# Nanobody design against a Spo0A homolog

This site asks a binder to cover exposed hydrophobic side chains while also satisfying the aspartates and backbone groups that lie among them. It spans helix, strand and loop surfaces of the Stage 0 sporulation protein A homolog from Eubacterium, and the binder is a nanobody. Every structure and outcome here is computed, and none comes from measurement.

Target sequence: MLTIGICDDQVEIIDDLVERLENWAAIQGIPLQVRTYTRGLDLLEDYQGIDLLFLDMKMPGGDGGPIAREIKREDPLLPIVFITAFTQYMRMALDIHAFGFLDKPIAQKAIDDMMSDFLHYQGAQGGEALPFKTKDGLRMIYPKDILYFERQHRAIYLVMSAERFWINIPTLSAVMDQMADHGFYQIHRSYIISLKHIVRIQRETVLLENGTSLPLAKGRAAEFRQVYMGQMEKGW

Starting nanobody: QVQLQESGGGLVQPGGSLRLSCAASGTILRFSIMGWYRQAPGKERELVASIISSGLAYYAESVEGRFTISRDNVKNTLYLQMNSLKPEDTAMYYCRDFFWDSWGQGTQVTVSS

The predicted pose of the binder on its target:
């Protein structure tokens, strides 16, 4: 389920954008929920759970820039696309690290291309499901739900908060090749962990959100800490 | 995230031209706004030009009419064509991706009088 927010004081603009997004989602086969707002204050109280926000730069009662700045302070990684009839607002979009900038009137091609960028971004952040061959057949699993991969003897297991199961991948090196862009790091010869589920890094261990403590190889500790700190400063 | 690498700087006489390039790699987003900044010795880094995916561009007043920003979304490369160069254009030039807030290492442009 992809949840998109639209905030614009003109209902006609909202309706047009909803239609274009629904056209795109139907072609892609993606379940879509759209939340719409005609006032920025209503958006500010309800933006949690939105995956992508379309926001008008100029609205009566409050411009989009200050609203976006407040949202980005609390959720720096929320992709915000500014929409406007006036391209001179580009500098305001730069200041808040906007995901994109669209001119009114909004063409279907512009929406299709913007959403392609969003899916690419979402895949890199681990929001896109990946296929894994298991004993129960092919499973589609979101990288964000994976805590770690474990090698036990010659078998590789995928571990989530509620499940652990065999996957048909022969080595942890092959797992790293597949998962490199999804925020995973090999901390031990037998373990690849998600950087997003770490509670505490200790001298010889890493504690995960589910209470699991995994060994941290001494030869990997310095690079691991650099990688983790770099990711934490940028956000996930 | 995205990695940026500038090239094309160098030494040029007043009135000359240079073309800067910035190659992007990593998670490249075509709709991300990109731009060029410059920093002269002892001065703050300043925006020179920025561009969106459609080719619409903004220029600092000091370079308008002389510099042209462009991007090639197939090659994932940002360009700055600098014509009619003046000694005050001497600076380290940086490429920036505004969504990722990523910067290149810079390329030096020197305009000797």
């Amino acid at each position: 389920m992809l949840t998109i927010g639209i905030c614009d004081d003109q209902v006609e603009i909202i309706d047009d954008l909803v239609e274009r997004l629904e056209n795109w989602a139907a072609i892609q086969g993606i379940p879509l929920q759209v939340r719409t707002y005609t006032r920025g204050l209503d958006l500010l109280e309800d933006y949690q759970g939105i995956d992508l926000l379309f926001l008008d730069m100029k609205m009566p009662g409050g411009d989009g820039g200050p609203i976006a700045r407040e949202i980005k302070r609390e959720d720096p990684l929320l992709p915000i696309v500014f929409i406007t009839a006036f391209t001179q607002y580009m500098r305001m979009a730069l200041d808040i690290h906007a995901f994109g900038f669209l001119d009114k009137p909004i063409a279907q091609k512009a929406i299709d291309d913007m959403m392609s960028d969003f899916l690419h971004y979402q895949g890199a952040q681990g929001g896109e499901a990946l296929p894994f061959k298991t004993k129960d057949g092919l499973r589609m699993i979101y990288p964000k739900d994976i805590l770690y991969f474990e090698r036990q003897h010659r078998a590789i297991y995928l571990v989530m908060s509620a499940e652990r199961f065999w996957i048909n991948i022969p080595t942890l090196s092959a797992v790293m090749d597949q998962m490199a862009d999804h925020g995973f790091y090999q901390i031990h010869r037998s373990y690849i962990i998600s950087l997003k589920h770490i509670v505490r890094i200790q001298r010889e261990t890493v504690l995960l959100e589910n209470g699991t403590s995994l060994p941290l190889a001494k030869g990997r500790a310095a690079e691991f800490r650099q990688v983790y700190m770099g990711q934490m400063e940028k956000g996930w | 995230q995205v990695q940026l690498q500038e090239s094309g700087g160098g030494l040029v006489q007043p009135g000359g031209s240079l073309r800067l390039s910035c190659a992007a790699s990593g998670t490249i987003l075509r709709f991300s706004i990109m731009g060029w900044y410059r920093q002269a010795p002892g001065k703050e880094r300043e925006l020179v030009a920025s561009i969106i995916s459609s080719g619409l561009a903004y220029y600092a007043e000091s370079v308008e009419g002389r510099f042209t920003i462009s991007r090639d979304n197939v090659k994932n490369t940002l360009y700055l064509q600098m014509n009619s160069l003046k000694p005050e254009d001497t600076a380290m030039y940086y490429c920036r991706d505004f969504f990722w807030d990523s910067w290149g290492q810079g390329t030096q442009v020197t305009v000797s009088s």

Numbering is sequential along each chain, without an antibody scheme. All substitutions are in the binder, and each trial is compared with the baseline, the best design so far.

## CDR2 and the target patch around M90

Trial 1 makes S50F in CDR2, where serine only grazes target M90 and L94. Predicted affinity is higher, and F50 joins the baseline. The ring packs against target M90, R91 and L94, probably covering surface that serine leaves open.

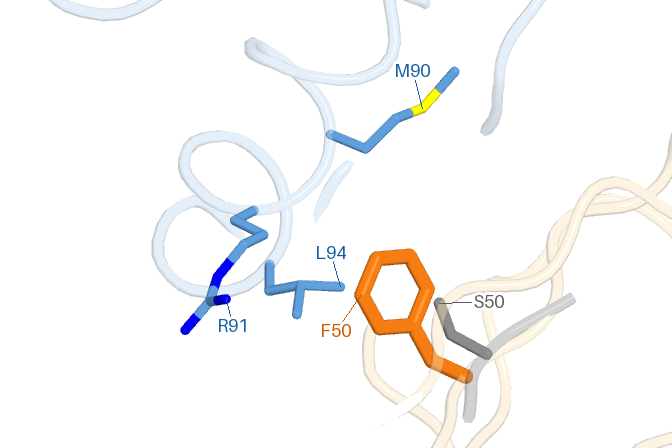
S50F beside target M90, R91 and L94, with the old side chain gray, the new one orange and target residues blue. These views use one predicted model apiece and draw its polar contacts as dashes; only those that persist from model to model count as bonds in the text.

Trial 2, F50S/F98Y, removes that ring and alters a CDR3 residue that rests on target L94 and hydrogen-bonds through its backbone to target H97. The variant comes out behind in the prediction. Y98 keeps these contacts while S50 merely brushes target M90, so the missing ring is the likelier cause.

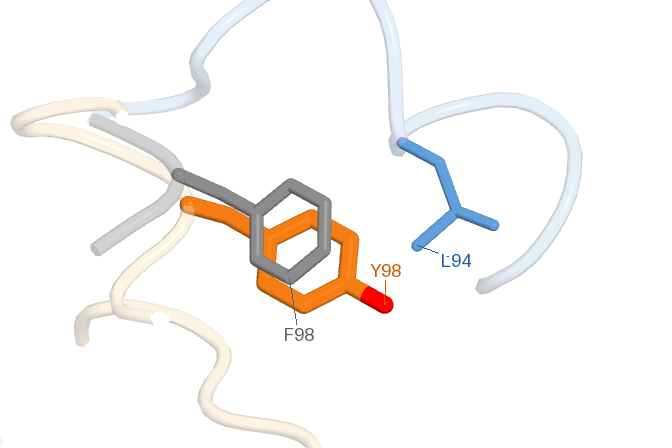
F98Y beside target L94.

Trial 3, I28D/F50S, removes the same ring and replaces a CDR1 isoleucine that skims target H120. Predicted affinity is far lower, and no reliable pose emerges. Serine alone would simply restore the starting design, so D28 probably adds to the loss, though the contacts do not show how.

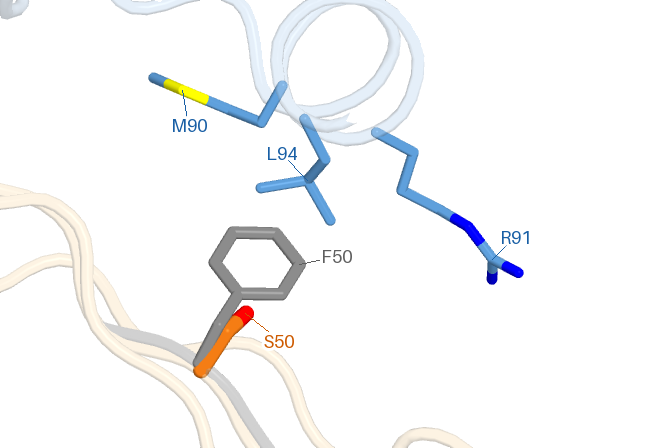
F50S laid onto the earlier design's pose, with target M90, R91 and L94.

## CDR1 and the target helix around D117

Trial 4 is L29K/R30Y. Binder L29 lies against target F99, D117 and Y121, while R30 forms a salt bridge and a backbone hydrogen bond with that aspartate. The predicted effect is strongly negative. The binder cannot be placed with confidence, and lost hydrophobic packing or lost charge pairing could be responsible.

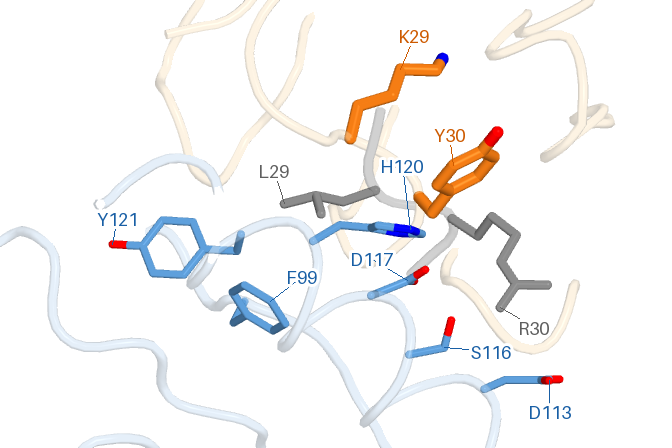
L29K/R30Y with target F99, D113, D117 and Y121.

Trial 5, F31N, replaces a residue that packs against target D113, M114 and D117 and bonds to D117 through its backbone. Predicted affinity is about the same, and the baseline keeps F31. N31 retains much of the packing and adds hydrogen bonds to target D117 and the D113 backbone. These may offset losing both the ring and binder R30's salt bridge.

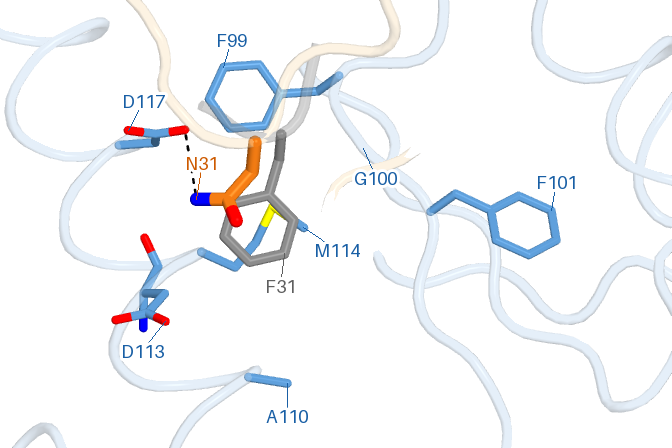
F31N with target F101, D113, M114 and D117.

Trial 6, F31N/F50S, removes both the ring facing target M114 and the ring over target M90, R91 and L94. It is predicted to weaken binding greatly, leaving no dependable pose. Since F31N alone is neutral, asparagine seems tolerable only while F50 supports the interface elsewhere.

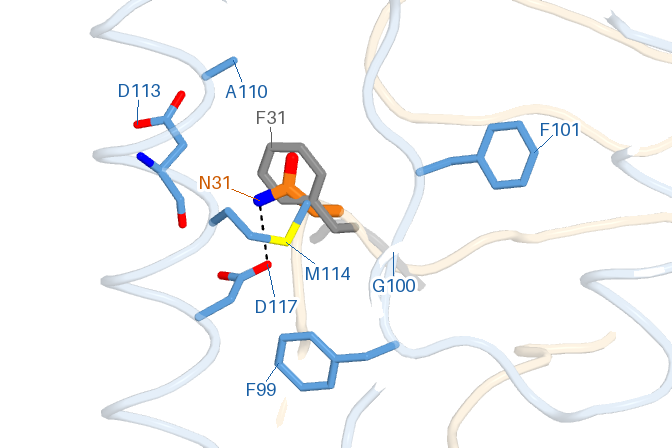
F31N amid target F99, G100, D113, M114 and D117.

Trial 7 makes L29K alone, at the leucine touching target F99, D117 and Y121. It comes out far behind in the prediction, with no trustworthy placement. L29K is thus enough for a loss like that in trial 4. Lysine probably suits this partly aromatic surface poorly, despite the nearby aspartate.

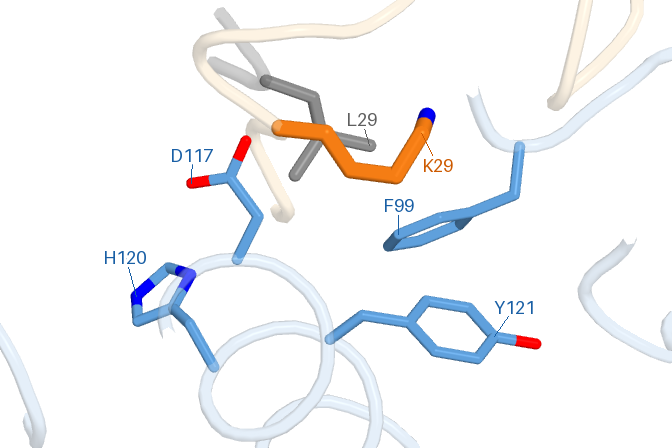
L29K with target F99, D117, H120 and Y121.

## CDR3, CDR1 and the target loop around H97

Trial 8 is S32N/F98D. Binder S32 lightly touches target F99, and F98 rests on target L94 with a backbone hydrogen bond to target H97. The predicted effect is positive, and both substitutions enter the baseline. D98 keeps that bond and gains hydrogen bonds to the backbone of target D95 and H97, while N32 only skims target A98, F99 and G100. The new bonds may outweigh the like charge of target D95, although this trial cannot separate the substitutions.

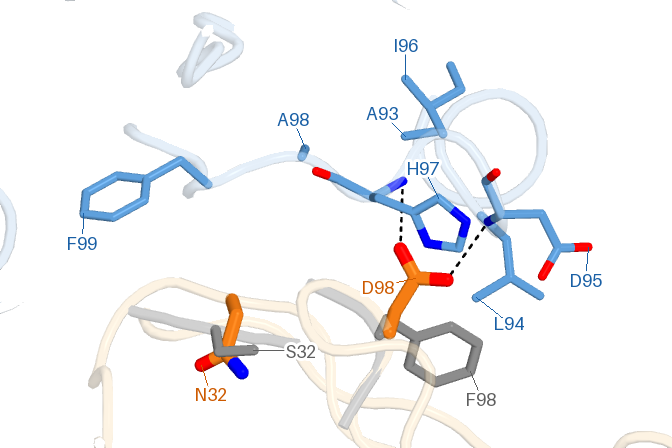
S32N/F98D along the target stretch from A93 to F99.

Trial 9, T27E/L29D, changes a threonine touching target A124 and the leucine against target F99 and D117. Predicted affinity is lower. Both new residues keep those neighbors, but D29 brings a carboxylate close to target D117. Repulsion is a plausible cause, though E27 may contribute.

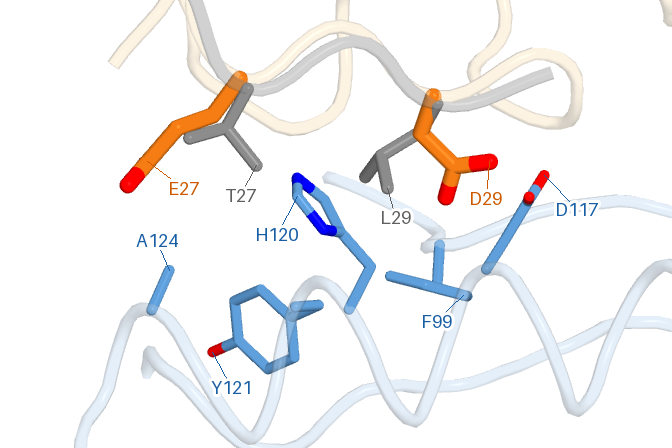
T27E/L29D with target F99, D117 and A124.

Trial 10, D98F, reverts the aspartate bonded to the backbone of target D95 and H97. This is predicted to weaken binding. Phenylalanine regains packing on target L94 but cannot make the side-chain hydrogen bonds. With N32 unchanged, the comparison shows that D98 itself contributes, probably through those bonds.

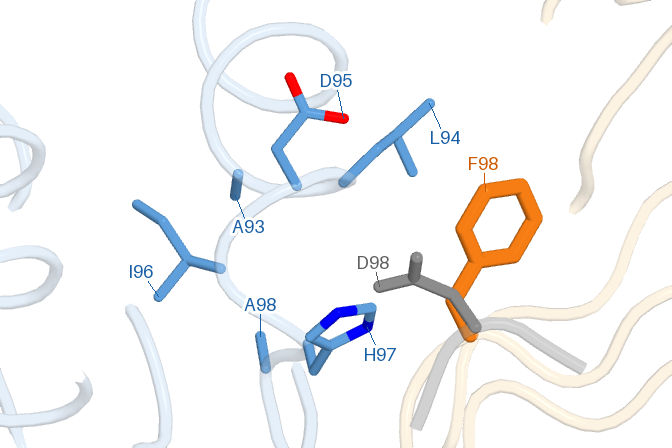
D98F with target L94, D95 and H97.

Trial 11, L29F/D98L, enlarges the residue against target F99 and D117 and replaces the loop-bonding aspartate. The pair comes out behind in the prediction. F29 additionally reaches target H120 and Y121, and L98 lies against target L94 and F101. However, the aspartate's hydrogen bonds disappear, as does the salt bridge from binder R96 to target D95. The added packing apparently does not compensate, though neither substitution is isolated.

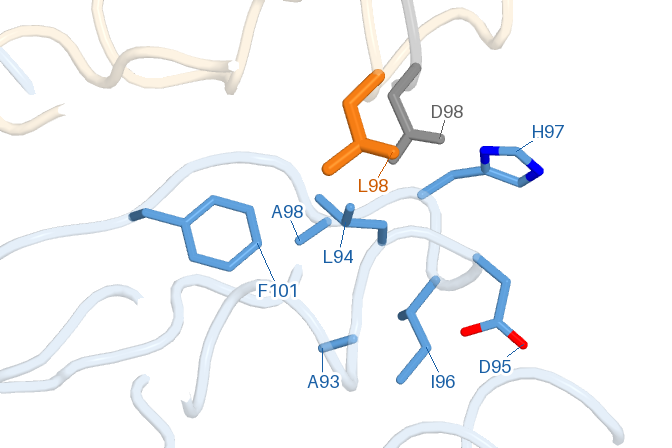
D98L with target L94, D95, H97 and F101.

Trial 12, L29T/D98K, shortens the residue against target F99 and D117 and reverses the charge beside target D95 and H97. Predicted affinity is much lower, and the binding pose is uncertain. Either change could be responsible, since threonine offers less hydrophobic surface and lysine cannot accept hydrogen bonds as aspartate does.

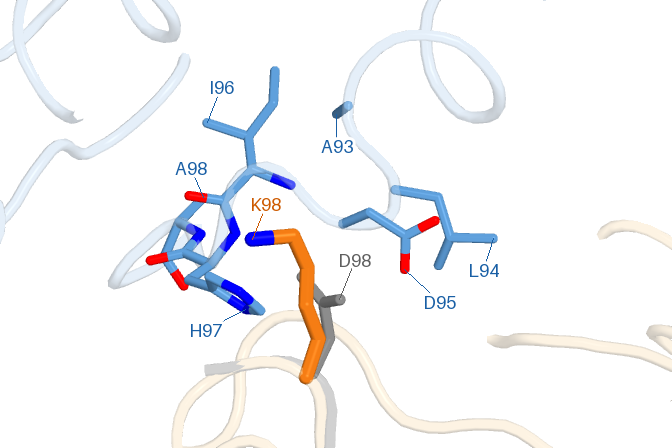
D98K laid onto the earlier design's pose, with target L94, D95 and H97.

## The flanks near target T87 and Y121

Trial 13 is I28V/L56F. Binder I28 grazes target H120, and L56 in CDR2 sits against target T87 and M90. The variant comes out ahead in the prediction and becomes the baseline. Both positions keep their partners, and framework residue L47 now meets target L94. The broader ring may cover its patch better, but a contribution from V28 cannot be excluded.

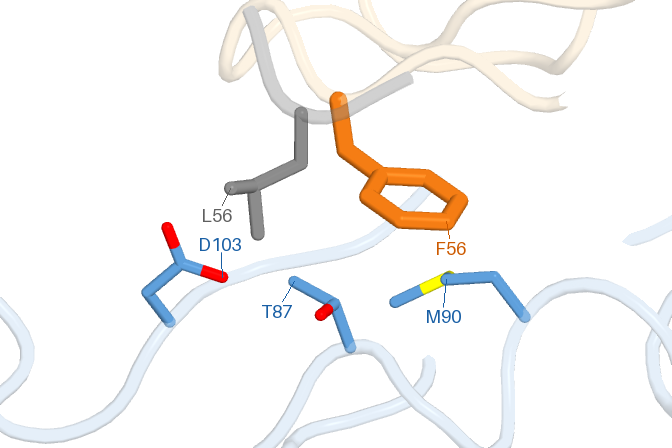
L56F with target T87, M90 and D103.

Trial 14, Y58F, takes the hydroxyl from a CDR2 tyrosine that packs against and hydrogen-bonds to target R91. The predicted effect is neutral, so Y58 stays. F58 keeps the packing without the bond, suggesting that the hydroxyl adds little.

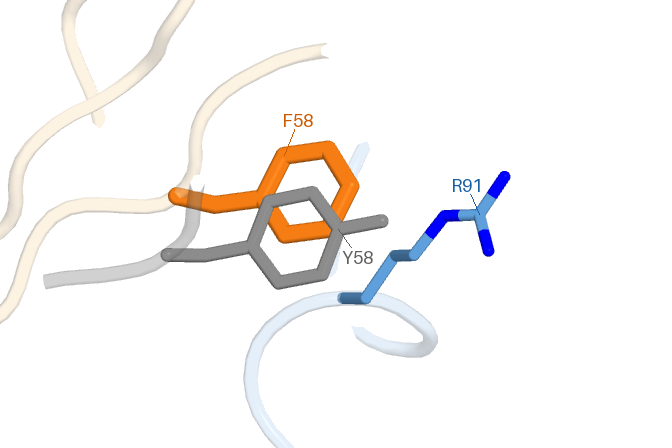
Y58F beside target R91.

Trial 15, N32S/W100Y, changes the asparagine skimming target A98, F99 and G100 and the CDR3 tryptophan against target Y121. The predicted effect is negative. Y100 still meets that tyrosine, S32 brushes only target F99, and binder F31 loses contact with target G100. Either smaller side chain might loosen the fit.

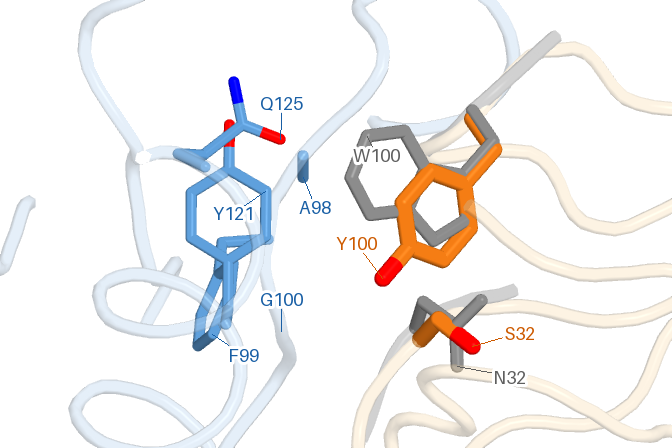
N32S/W100Y with target A98, F99, G100 and Y121.

Trial 16 makes A57T at a CDR2 position with no lasting target contact. Predicted affinity is essentially unchanged, and the baseline retains alanine. Threonine does not engage the target either, which probably explains the tolerance.

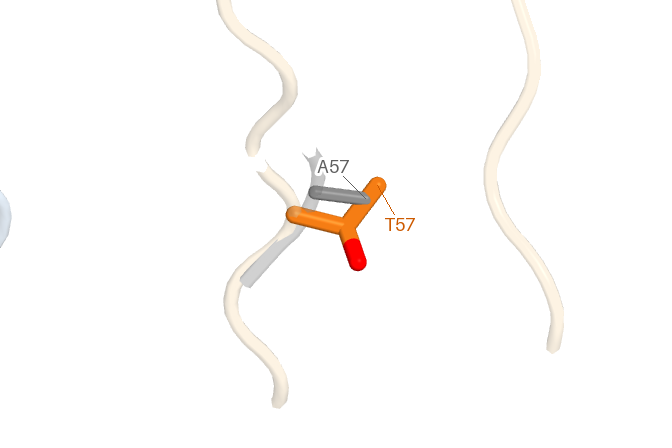
A57T, with no target residue close enough to be drawn.

## CDR1 and the target strand around F101

Trial 17 is F31L. In this baseline, F31 contacts target G100, L102, D113, M114 and D117, and its backbone hydrogen-bonds to that of target F101. The substitution is predicted to weaken binding. L31 keeps the helix contacts but loses the strand, and its backbone bonds to target D117 instead. Leucine seems to offer neither the ring's reach nor the compensating hydrogen bonds that asparagine makes on an earlier baseline.

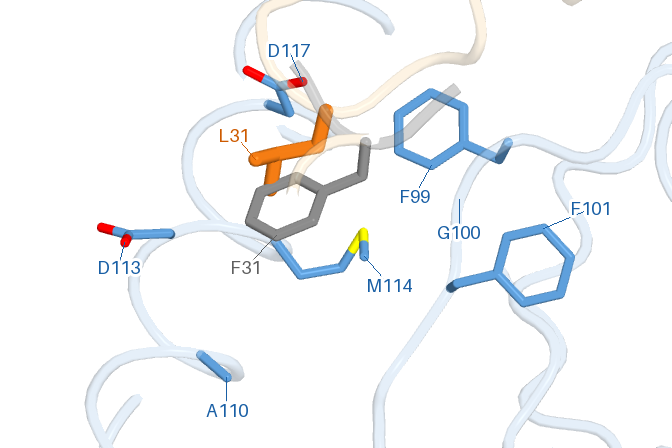
F31L with target G100, F101, D113, M114 and D117.

## The interface as a whole

The best design is the baseline from trial 13, carrying I28V/S32N/S50F/L56F/F98D. Its predicted affinity is far higher than the starting nanobody's, and its interface is modelled with confidence.

Final nanobody: QVQLQESGGGLVQPGGSLRLSCAASGTVLRFNIMGWYRQAPGKERELVAFIISSGFAYYAESVEGRFTISRDNVKNTLYLQMNSLKPEDTAMYYCRDDFWDSWGQGTQVTVSS

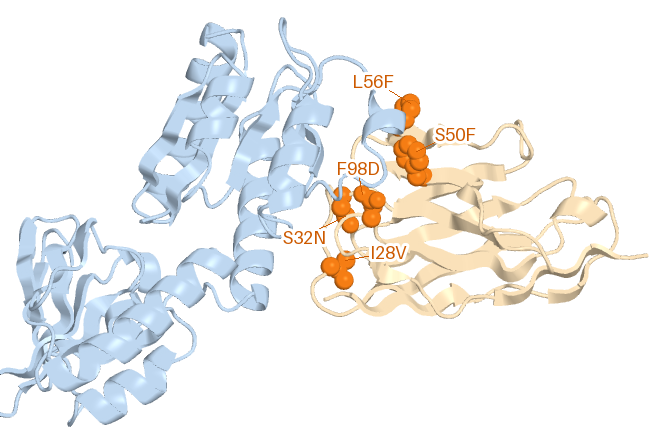
The final complex, with the target pale blue, the binder pale orange and side chains that differ from the start as orange spheres.

The predictions favor aromatic cover over target M90, R91 and L94, most clearly from binder F50. F56 sits alongside, though its benefit is seen only together with V28. At the target loop containing D95 and H97, they favor aspartate over phenylalanine at binder position 98, apparently because it bonds to the backbone.

In CDR1, they favor leucine at position 29 and phenylalanine at 31, spanning the target's helix and strand. Asparagine at 31 is tolerated with F50 present. Binder R30 pairs with target D117 and binder W100 rests on target Y121, but neither is tested alone. Binder positions 57 and 58 accept the modest changes tried.

The predictions argue against serine at binder position 50, leucine at 31 and lysine at 29. With less certainty, because each comes with another substitution, they also disfavor aspartate at 28 or 29 and leucine or lysine at 98. A nearby target aspartate is not reason enough to add a positive charge.